Target, a DUF5374 domain-containing protein from Mannheimia: MLGNLGANRHLLLGTIQAVMILENQLALKLAGLDCESSITQNQIRYQIQCPGNRLTIRFPLGKIELNND

Starting binder, a 124-residue nanobody (VHH): QVQLQESGGGLVQAGESLRLSCAASGGTSSIKIMGWFRQAPGKEREFVASIRSKPTIIYAMDFVKGRFTISRDNSKNTLYLQMNSLKPEDTAVYYCAASLSSAITNDPEEFDYWGQGTQVTVSS

The two are predicted to dock like this:
Amino acid sequence: MLGNLGANRHLLLGTIQAVMILENQLALKLAGLDCESSITQNQIRYQIQCPGNRLTIRFPLGKIELNND
Amino acid sequence: QVQLQESGGGLVQAGESLRLSCAASGGTSSIKIMGWFRQAPGKEREFVASIRSKPTIIYAMDFVKGRFTISRDNSKNTLYLQMNSLKPEDTAVYYCAASLSSAITNDPEEFDYWGQGTQVTVSS
């Protein structure tokens, strides 16, 4: 029981952190500050790209991409 | 009382492409996120990708390796999944889902409405 709960938390943590990083990086961009190129949190590496109106976060589970159309 | 109806599934050979569609009707102005899940026989339902509009935010899982592209035509309230370079392991029932929450997630319990599913079968 406890092992299953721990494994499920690790599977969800990567996505929760990616969303928090996306929102933080978007806030920096809207404030006129540079976005970071990489962040490591809880041993998960997030790679961030902020060209123009795009913000992309890549991490082991997948990719989240924001486009200001 | 949102209603979702998938279409476009079928039998294809490995390497071919399919485009899935999901028509949304009913109180569609309340939908914040639409997405695709899939479920293969004997496996748990698996998140594939989701899209939130204005601004456009797309979350896609790594296991599709960029082969699948999610998109949405807001004027038609239709969600799409373009599936390229299909592999036998992509064989599953594909479900359209919609969430009234703007929180990006891969958790099926956070999606409020579901379609009936469309079968995709990829033969080798």
């Amino acid at each position: 029981m406890l092992g299953n709960l721990g494994a499920n938390r690790h599977l969800l943590l990567g996505t929760i952190q990616a969303v928090m990083i996306l929102e933080n990086q978007l806030a920096l961009k809207l404030a006129g500050l540079d976005c970071e190129s990489s962040i490591t949190q809880n041993q998960i590496r997030y790679q961030i790209q902020c060209p123009g109106n795009r913000l992309t976060i890549r991490f082991p589970l997948g990719k989240i991409e924001l486009n200001n159309d | 009382q949102v209603q979702l109806q998938e279409s476009g599934g079928g039998l294809v050979q490995a390497g071919e492409s399919l485009r899935l569609s999901c028509a949304a009707s009913g109180g569609t102005s309340s939908i914040k996120i639409m997405g695709w899940f899939r479920q293969a026989p004997g496996k748990e339902r698996e998140f594939v990708a989701s899209i939130r509009s204005k601004p456009t935010i797309i979350y896609a899982m790594d296991f599709v390796k960029g082969r699948f592209t999610i998109s949405r035509d807001n004027s038609k309230n239709t969600l799409y999944l373009q599936m390229n370079s299909l592999k036998p392991e992509d064989t599953a029932v594909y479900y359209c889902a919609a969430s009234l929450s703007s929180a990006i997630t891969n958790d099926p319990e956070e999606f409020d409405y579901w379609g009936q599913g469309t079968q995709v079968t990829v033969s080798s």

The site combined a helical surface of the target (Thr15, Val19, Leu22) with its strand and loop residues from Phe59 to Asn67. In the starting design, the backbones of binder Thr56 and Ile58 in CDR2, and Ala60 and Asp62 in the framework, hydrogen-bonded to those of target Asn67, Glu65, Lys63 and Leu61, respectively. The intervening CDR2 side chains and CDR3 Ile104 met mostly nonpolar target residues. Numbering is sequential along each chain and follows no antibody scheme. All structures and binding outcomes here came from computational prediction, and none was measured.

Round 1 applied Thr56Ser+Tyr59Glu to the starting design, the initial running best. Thr56 paired with target Asn67, while Tyr59 hydrogen-bonded to target Thr15 and lay against Thr15, Phe59 and Ile64. The edits made for a far worse predicted binder. No reliable pose emerged, possibly because a carboxylate suited this largely nonpolar patch poorly.

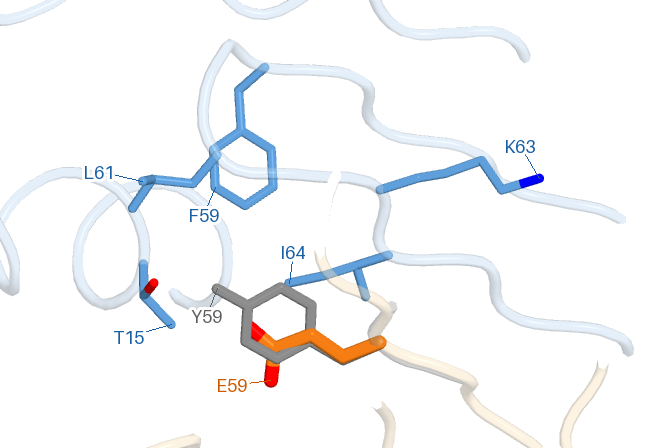
Tyr59Glu near target Thr15, Phe59 and Ile64, with the old side chain gray, the new one orange and target residues blue. Only one of the repeated predictions is pictured each time, with dashes for its possible hydrogen bonds; the text follows the consensus of the predictions, so the two can differ.

Round 2 tried Ile57Leu+Ile58Ala. Ile57 touched target Leu22 and Leu66, and Ile58 paired with target Glu65. Binding was predicted to be much poorer, and the binder could not be placed with confidence. Both edits removed β-branching, which generally favors an extended strand.

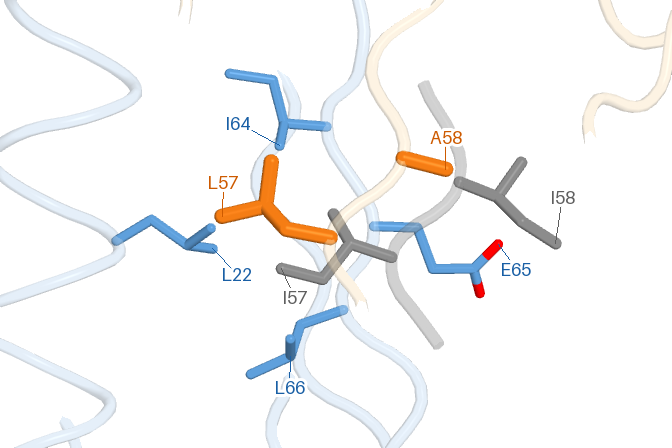
Ile57Leu+Ile58Ala near target Leu22, Glu65 and Leu66.

Round 3 introduced Ile57Tyr+Tyr59Gln, replacing the side chains that covered target Leu22 and Leu66, and Thr15, Phe59 and Ile64. Carrying these, the binder was expected to bind far worse than the running best. Its position was uncertain; crowding at 57 or loss of the ring at 59 could have been responsible.

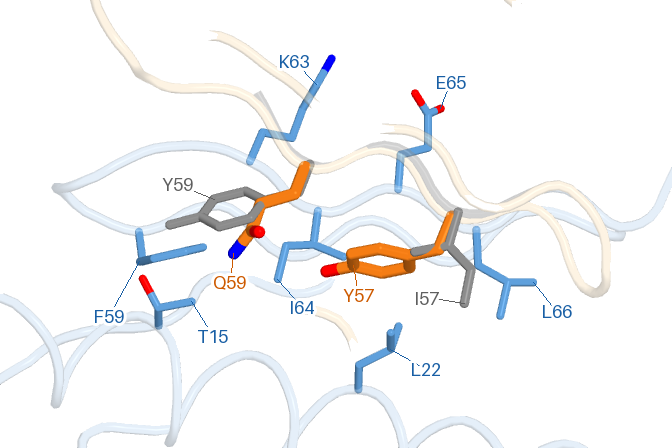
Ile57Tyr+Tyr59Gln near target Leu22, Phe59, Ile64 and Leu66.

Round 4 combined Ile57Tyr+Ile104Leu, at the contacts with target Leu22 and Leu66 and with target Val19. With these in place, the modelled binder greatly underperformed the running best. Again no dependable complex formed, consistent with tyrosine being too bulky at 57, although neither edit was isolated.

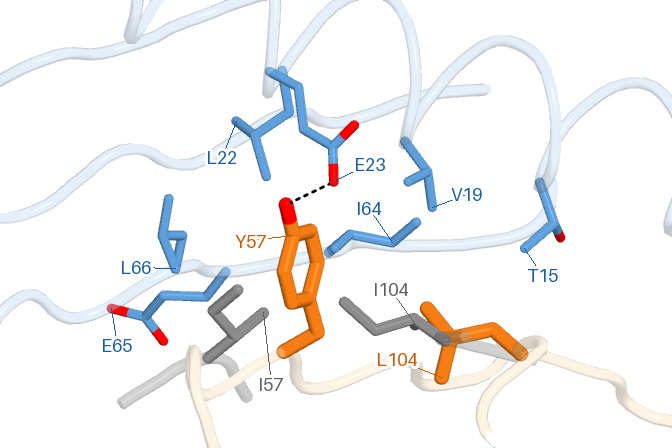
Ile57Tyr+Ile104Leu near target Val19, Leu22 and Leu66.

Round 5 tested Ile57Val+Tyr59Phe. Ile57 reached target Leu22 and Leu66, and Tyr59 hydrogen-bonded to target Thr15. Against the target, the pair made for a better predicted binder and was carried forward. Val57 kept only Leu66, while binder Phe59 gave up the hydrogen bond but still rested on target Thr15, Phe59 and Ile64. Preserving the β-branch and the ring probably maintained the fit, but the contacts did not explain the gain.

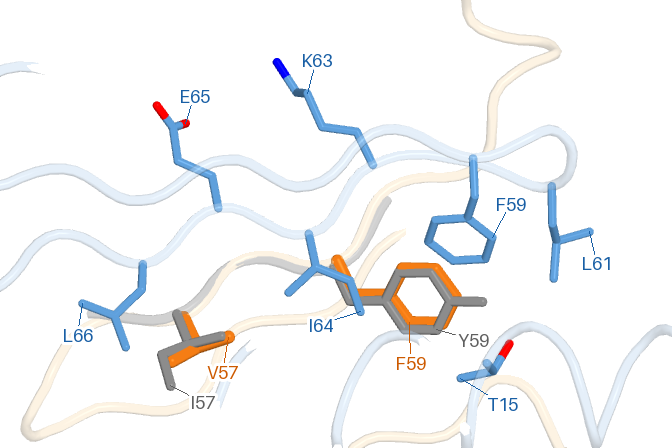
Ile57Val+Tyr59Phe near target Thr15, Phe59, Ile64 and Leu66.

Round 6 made Ile58Tyr+Ile104Val, where Ile58 paired with target Glu65 and Ile104 touched target Val19. Predicted binding was far poorer, with no trustworthy pose. The ring may have disturbed the strand, or the shorter valine may have fallen short of Val19.

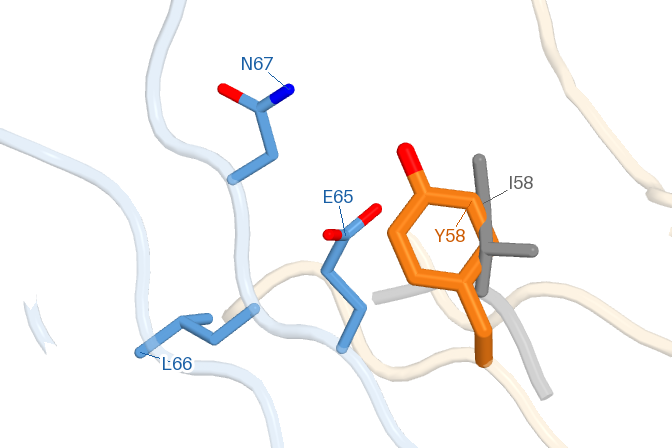
Ile58Tyr near target Glu65, Leu66 and Asn67.

Round 7 introduced Thr56His+Ile58Arg at the residues whose backbones paired with target Asn67 and Glu65. This binder was computed to bind worse than the running best. Both backbone bonds survived, but Arg58 gained no salt bridge to Glu65, and binder Pro55 lost contact with target Leu66, suggesting a small shift of the loop.

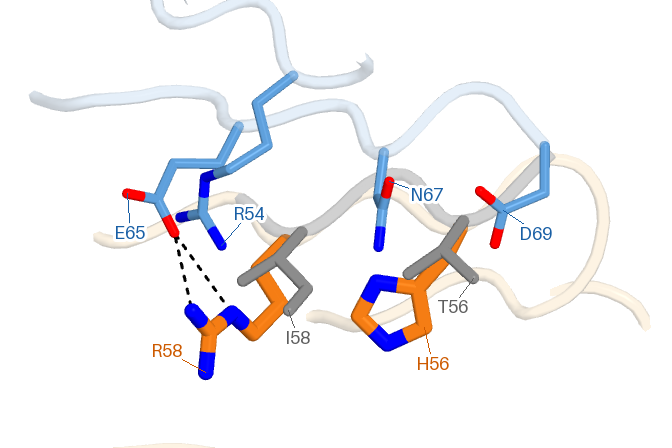
Thr56His+Ile58Arg near target Glu65 and Asn67.

Round 8 tried Pro55Gly+Val57Thr, changing the residues that lay against target Leu66. The variant was predicted to underperform the running best by a wide margin, and its placement was unresolved. Glycine adds flexibility and threonine adds a hydroxyl, so either could have weakened this nonpolar contact.

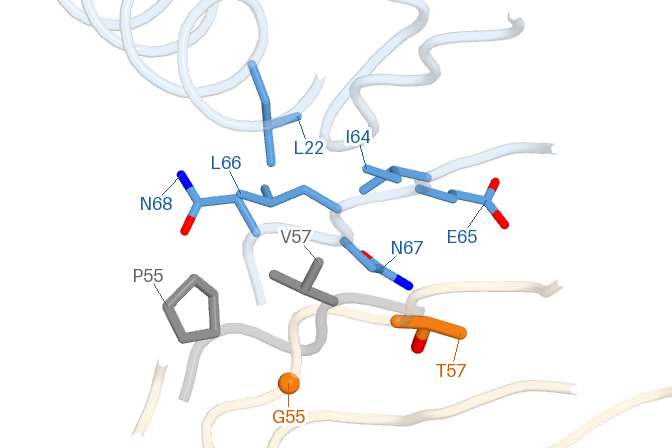
Pro55Gly+Val57Thr near target Leu22, Ile64 and Leu66.

Round 9 applied Thr56Pro+Phe59Met. Thr56 paired with target Asn67, and the binder's ring at 59 met target Thr15, Phe59 and Ile64. The result was a much worse predicted binder without a reliable pose. Proline lacks the amide hydrogen used in strand pairing and methionine lacks a flat ring, so both were plausible causes.

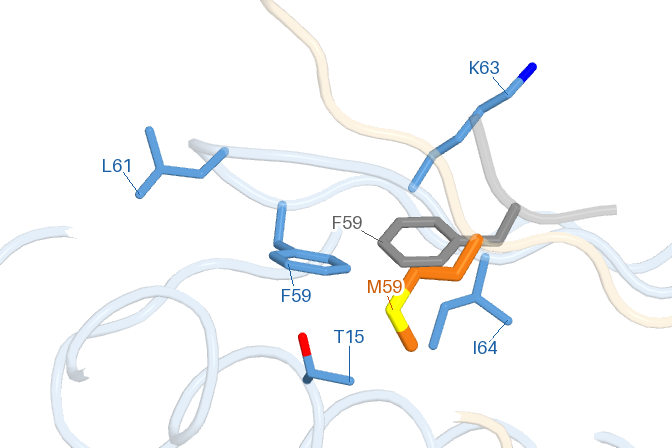
Phe59Met near target Thr15, Phe59 and Ile64.

Round 10 combined Pro55Lys+Phe59Tyr, at the contacts with target Leu66 and with target Thr15, Phe59 and Ile64. Binding was expected to be far poorer, and no convincing complex was found. Because tyrosine had been accommodated in the starting design, the flexible, charged lysine was the likelier cause.

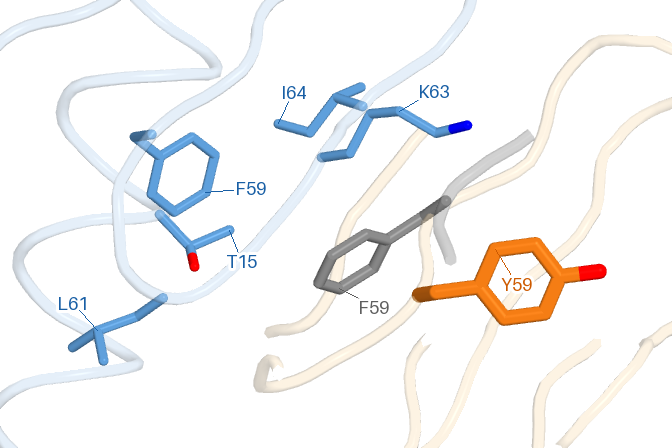
Phe59Tyr near target Thr15, Phe59 and Ile64.

Round 11 tested Phe59Pro+Asn106Ser. Binder Phe59 occupied the patch around target Ile64, while CDR3 Asn106 only grazed target Leu11, Thr15 and Leu61. Carrying these edits, the binder was predicted to bind far worse than the running best. It had no settled position, plausibly because proline both removed the aromatic ring and distorted the strand.

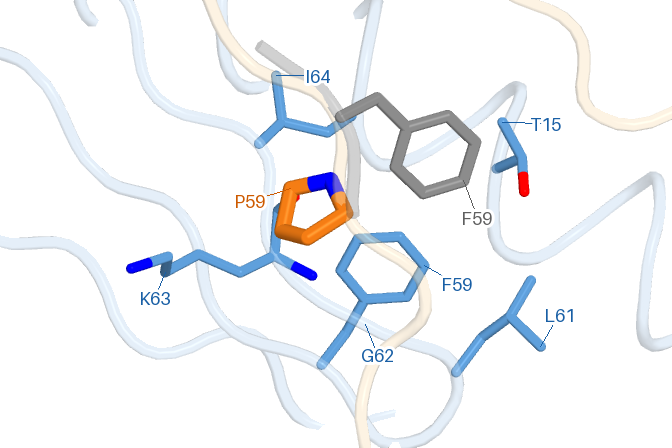
Phe59Pro near target Thr15, Phe59 and Ile64.

Round 12 made Thr56Gln+Asn106Pro, at the backbone bond to target Asn67 and the glancing contact with target Leu11, Thr15 and Leu61. With these in place, the modelled binder outperformed the running best and replaced it. Gln56 kept the bond, and Pro106 settled against target Leu11, Leu12 and Thr15. Binder Met61 moved from target Leu61 to Leu11, and binder Asp62 now leaned on Leu61. A compact nonpolar ring probably suited the helical leucines, although the edits were not separated.

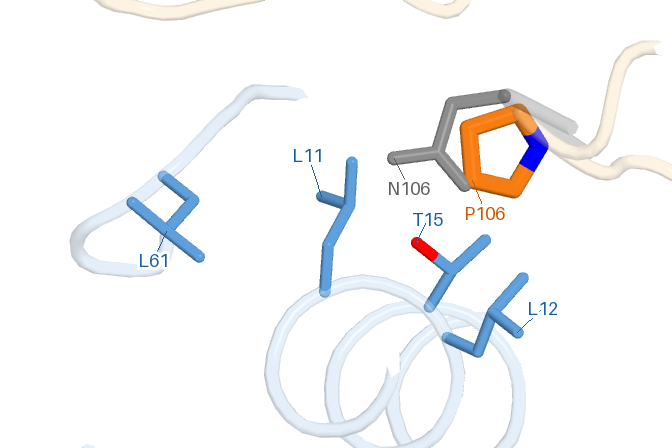
Asn106Pro near target Leu11, Leu12 and Thr15.

Round 13 tried Val57Ile+Phe59Val. Val57 touched target Leu66, and binder Phe59 spanned target Thr15, Phe59 and Ile64. Against the target, this made for a worse predicted binder. Ile57 reached Leu22, Ile64 and Leu66, but Val59 retained only Ile64. The broader contact at 57 apparently could not offset the missing ring.

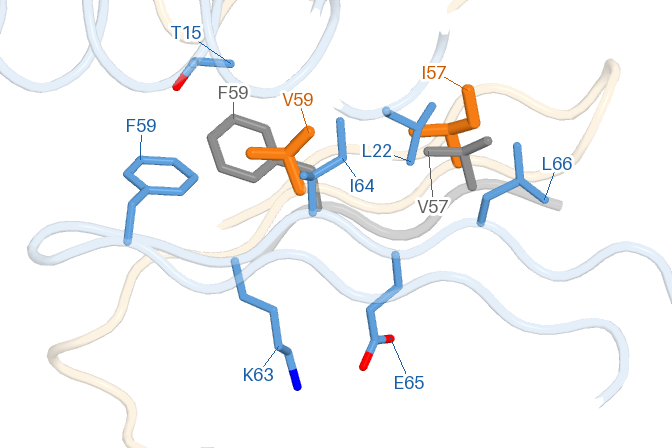
Val57Ile+Phe59Val near target Leu22, Phe59, Ile64 and Leu66.

Round 14 introduced Phe59Tyr+Ser99Lys. Binder Phe59 lay against target Thr15, Phe59 and Ile64, whereas CDR3 Ser99 had no persistent target contact. Binding was predicted to be better, and both edits were kept. Tyr59 preserved the packing and restored the hydrogen bond to Thr15, and binder Met61 regained target Leu61. The hydroxyl may have helped, but phenylalanine had been part of the gain in round 5, and Lys99, though without steady contact, could have acted indirectly.

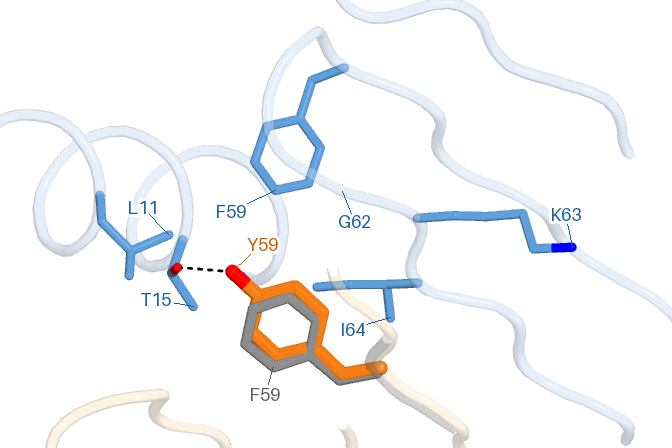
Phe59Tyr near target Thr15, Phe59 and Ile64.

Round 15 applied Pro55Tyr+Tyr59Trp, changing the contact with target Leu66 and the ring bonded to target Thr15. The binder was expected to bind much worse than the running best and could not be positioned reliably. The indole may have been too large, or the loop may have needed its proline.

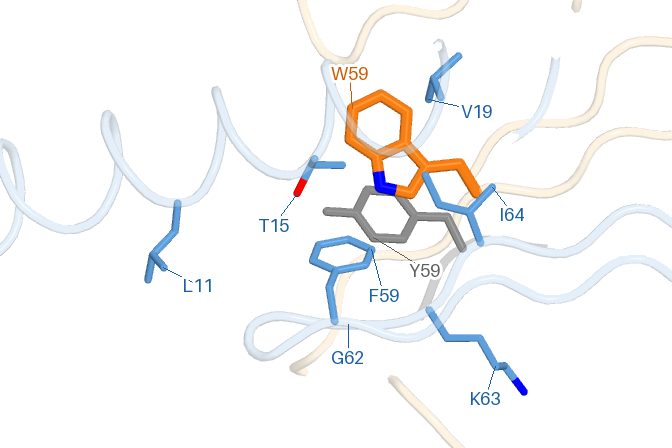
Tyr59Trp near target Thr15, Val19, Phe59 and Ile64.

Round 16 combined Gln56Leu+Pro106Ser. Gln56 paired with target Asn67, and Pro106 covered target Leu11, Leu12 and Thr15. In the prediction, the variant fell far short of the running best. Leu56 kept the backbone bond and added packing with Asn67, while Ser106 held Leu11 and hydrogen-bonded to Thr15 but lost Leu12. Binder Pro55 also left target Leu66. The new contacts seemingly did not repay the lost leucine packing.

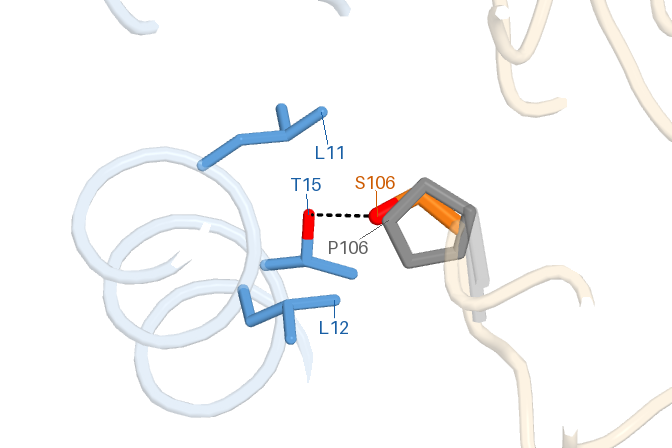
Pro106Ser near target Leu11, Leu12 and Thr15.

Round 17 tested Tyr59Lys+Thr105Ser. Tyr59 sat on target Thr15, Phe59 and Ile64, and CDR3 Thr105 only brushed target Leu12 and Thr15. The pair made for a far worse predicted binder, with no credible pose. As in round 1, a charge in place of the ring was a likely cause.

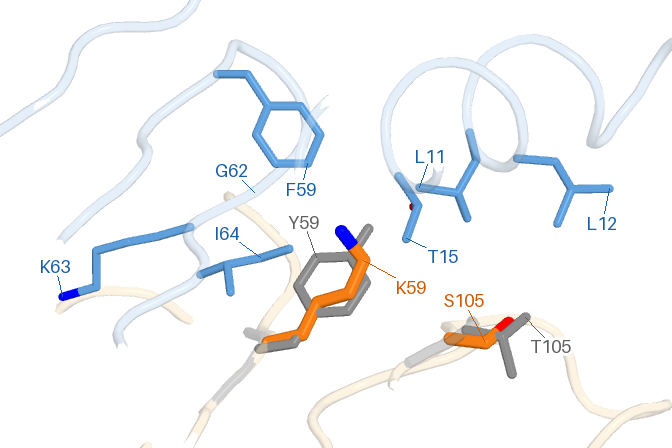
Tyr59Lys+Thr105Ser near target Leu12, Thr15, Phe59 and Ile64.

Round 18 made Val57Trp+Ile58Met, where Val57 touched target Leu66 and Ile58 paired with target Glu65. Computed binding was much poorer, and the arrangement of the complex was uncertain. Bulk at 57 and the loss of both β-branches may have disrupted the strand pairing.

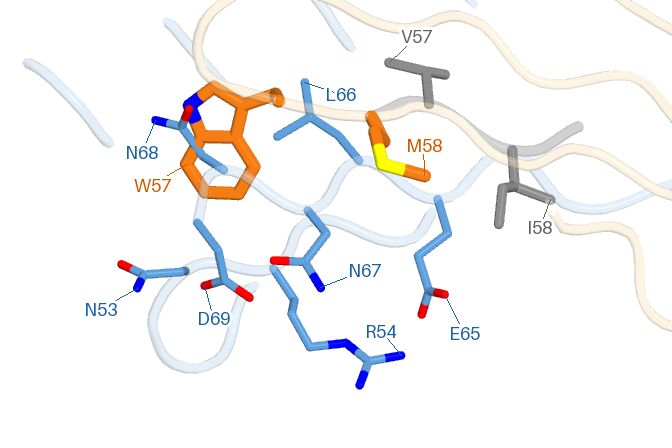
Val57Trp+Ile58Met near target Glu65, Leu66 and Asn67.

Round 19 tried Ile58His+Tyr59Leu, at the backbone bond to target Glu65 and the ring on target Thr15, Phe59 and Ile64. Carrying these, the binder was predicted to bind far worse than the running best. His58 kept the bond and binder Val57 gained target Ile64, but Leu59 merely touched Thr15. Hydrophobicity alone seemed insufficient to replace the ring.

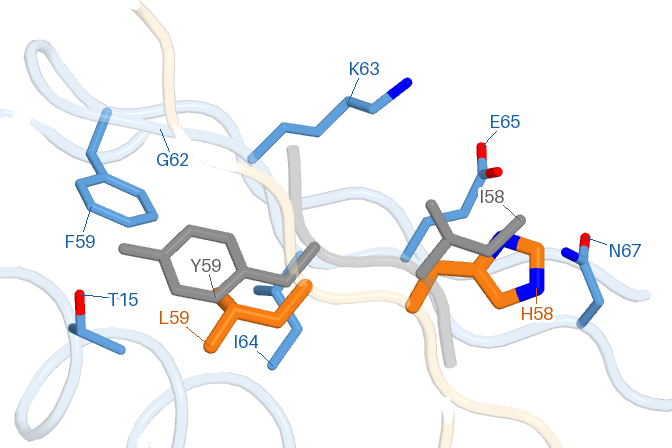
Ile58His+Tyr59Leu near target Thr15, Phe59, Ile64 and Glu65.

The best design overall came from round 14 and differed from the start by Thr56Gln+Ile57Val+Ser99Lys+Asn106Pro, with tyrosine restored at 59. It had a confidently modelled interface and was predicted to bind far better than the starting design.

Final sequence: QVQLQESGGGLVQAGESLRLSCAASGGTSSIKIMGWFRQAPGKEREFVASIRSKPQVIYAMDFVKGRFTISRDNSKNTLYLQMNSLKPEDTAVYYCAAKLSSAITPDPEEFDYWGQGTQVTVSS

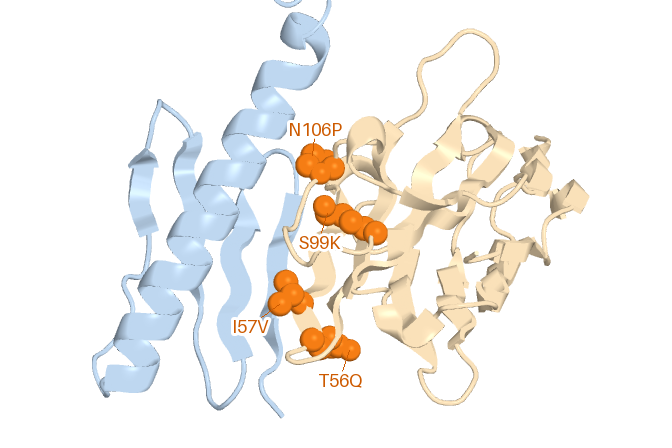
The final complex, with the target pale blue, the binder pale orange and the side chains that differ from the start as orange spheres.

The predictions favored a binder that paired its backbone at 56, 58, 60 and 62 with target Asn67, Glu65, Lys63 and Leu61 and covered the neighboring nonpolar surface. At binder position 59 they favored tyrosine or phenylalanine against target Thr15, Phe59 and Ile64. They also favored Pro55 and a nonpolar, β-branched residue at 57 against target Leu66, Gln or Thr at 56, and isoleucine at 58. On the helical side, the preferred design placed Ile104 on target Val19, Pro106 on Leu11, Leu12 and Thr15, and Met61 between Leu11 and Leu61.

The predictions disfavored charged, non-aromatic or oversized residues at 59, bulky or polar residues at 57, proline within the paired strand, and replacement of Pro55, Ile58 or Ile104. Because every round changed two residues, these preferences remained inferences, best supported at position 59.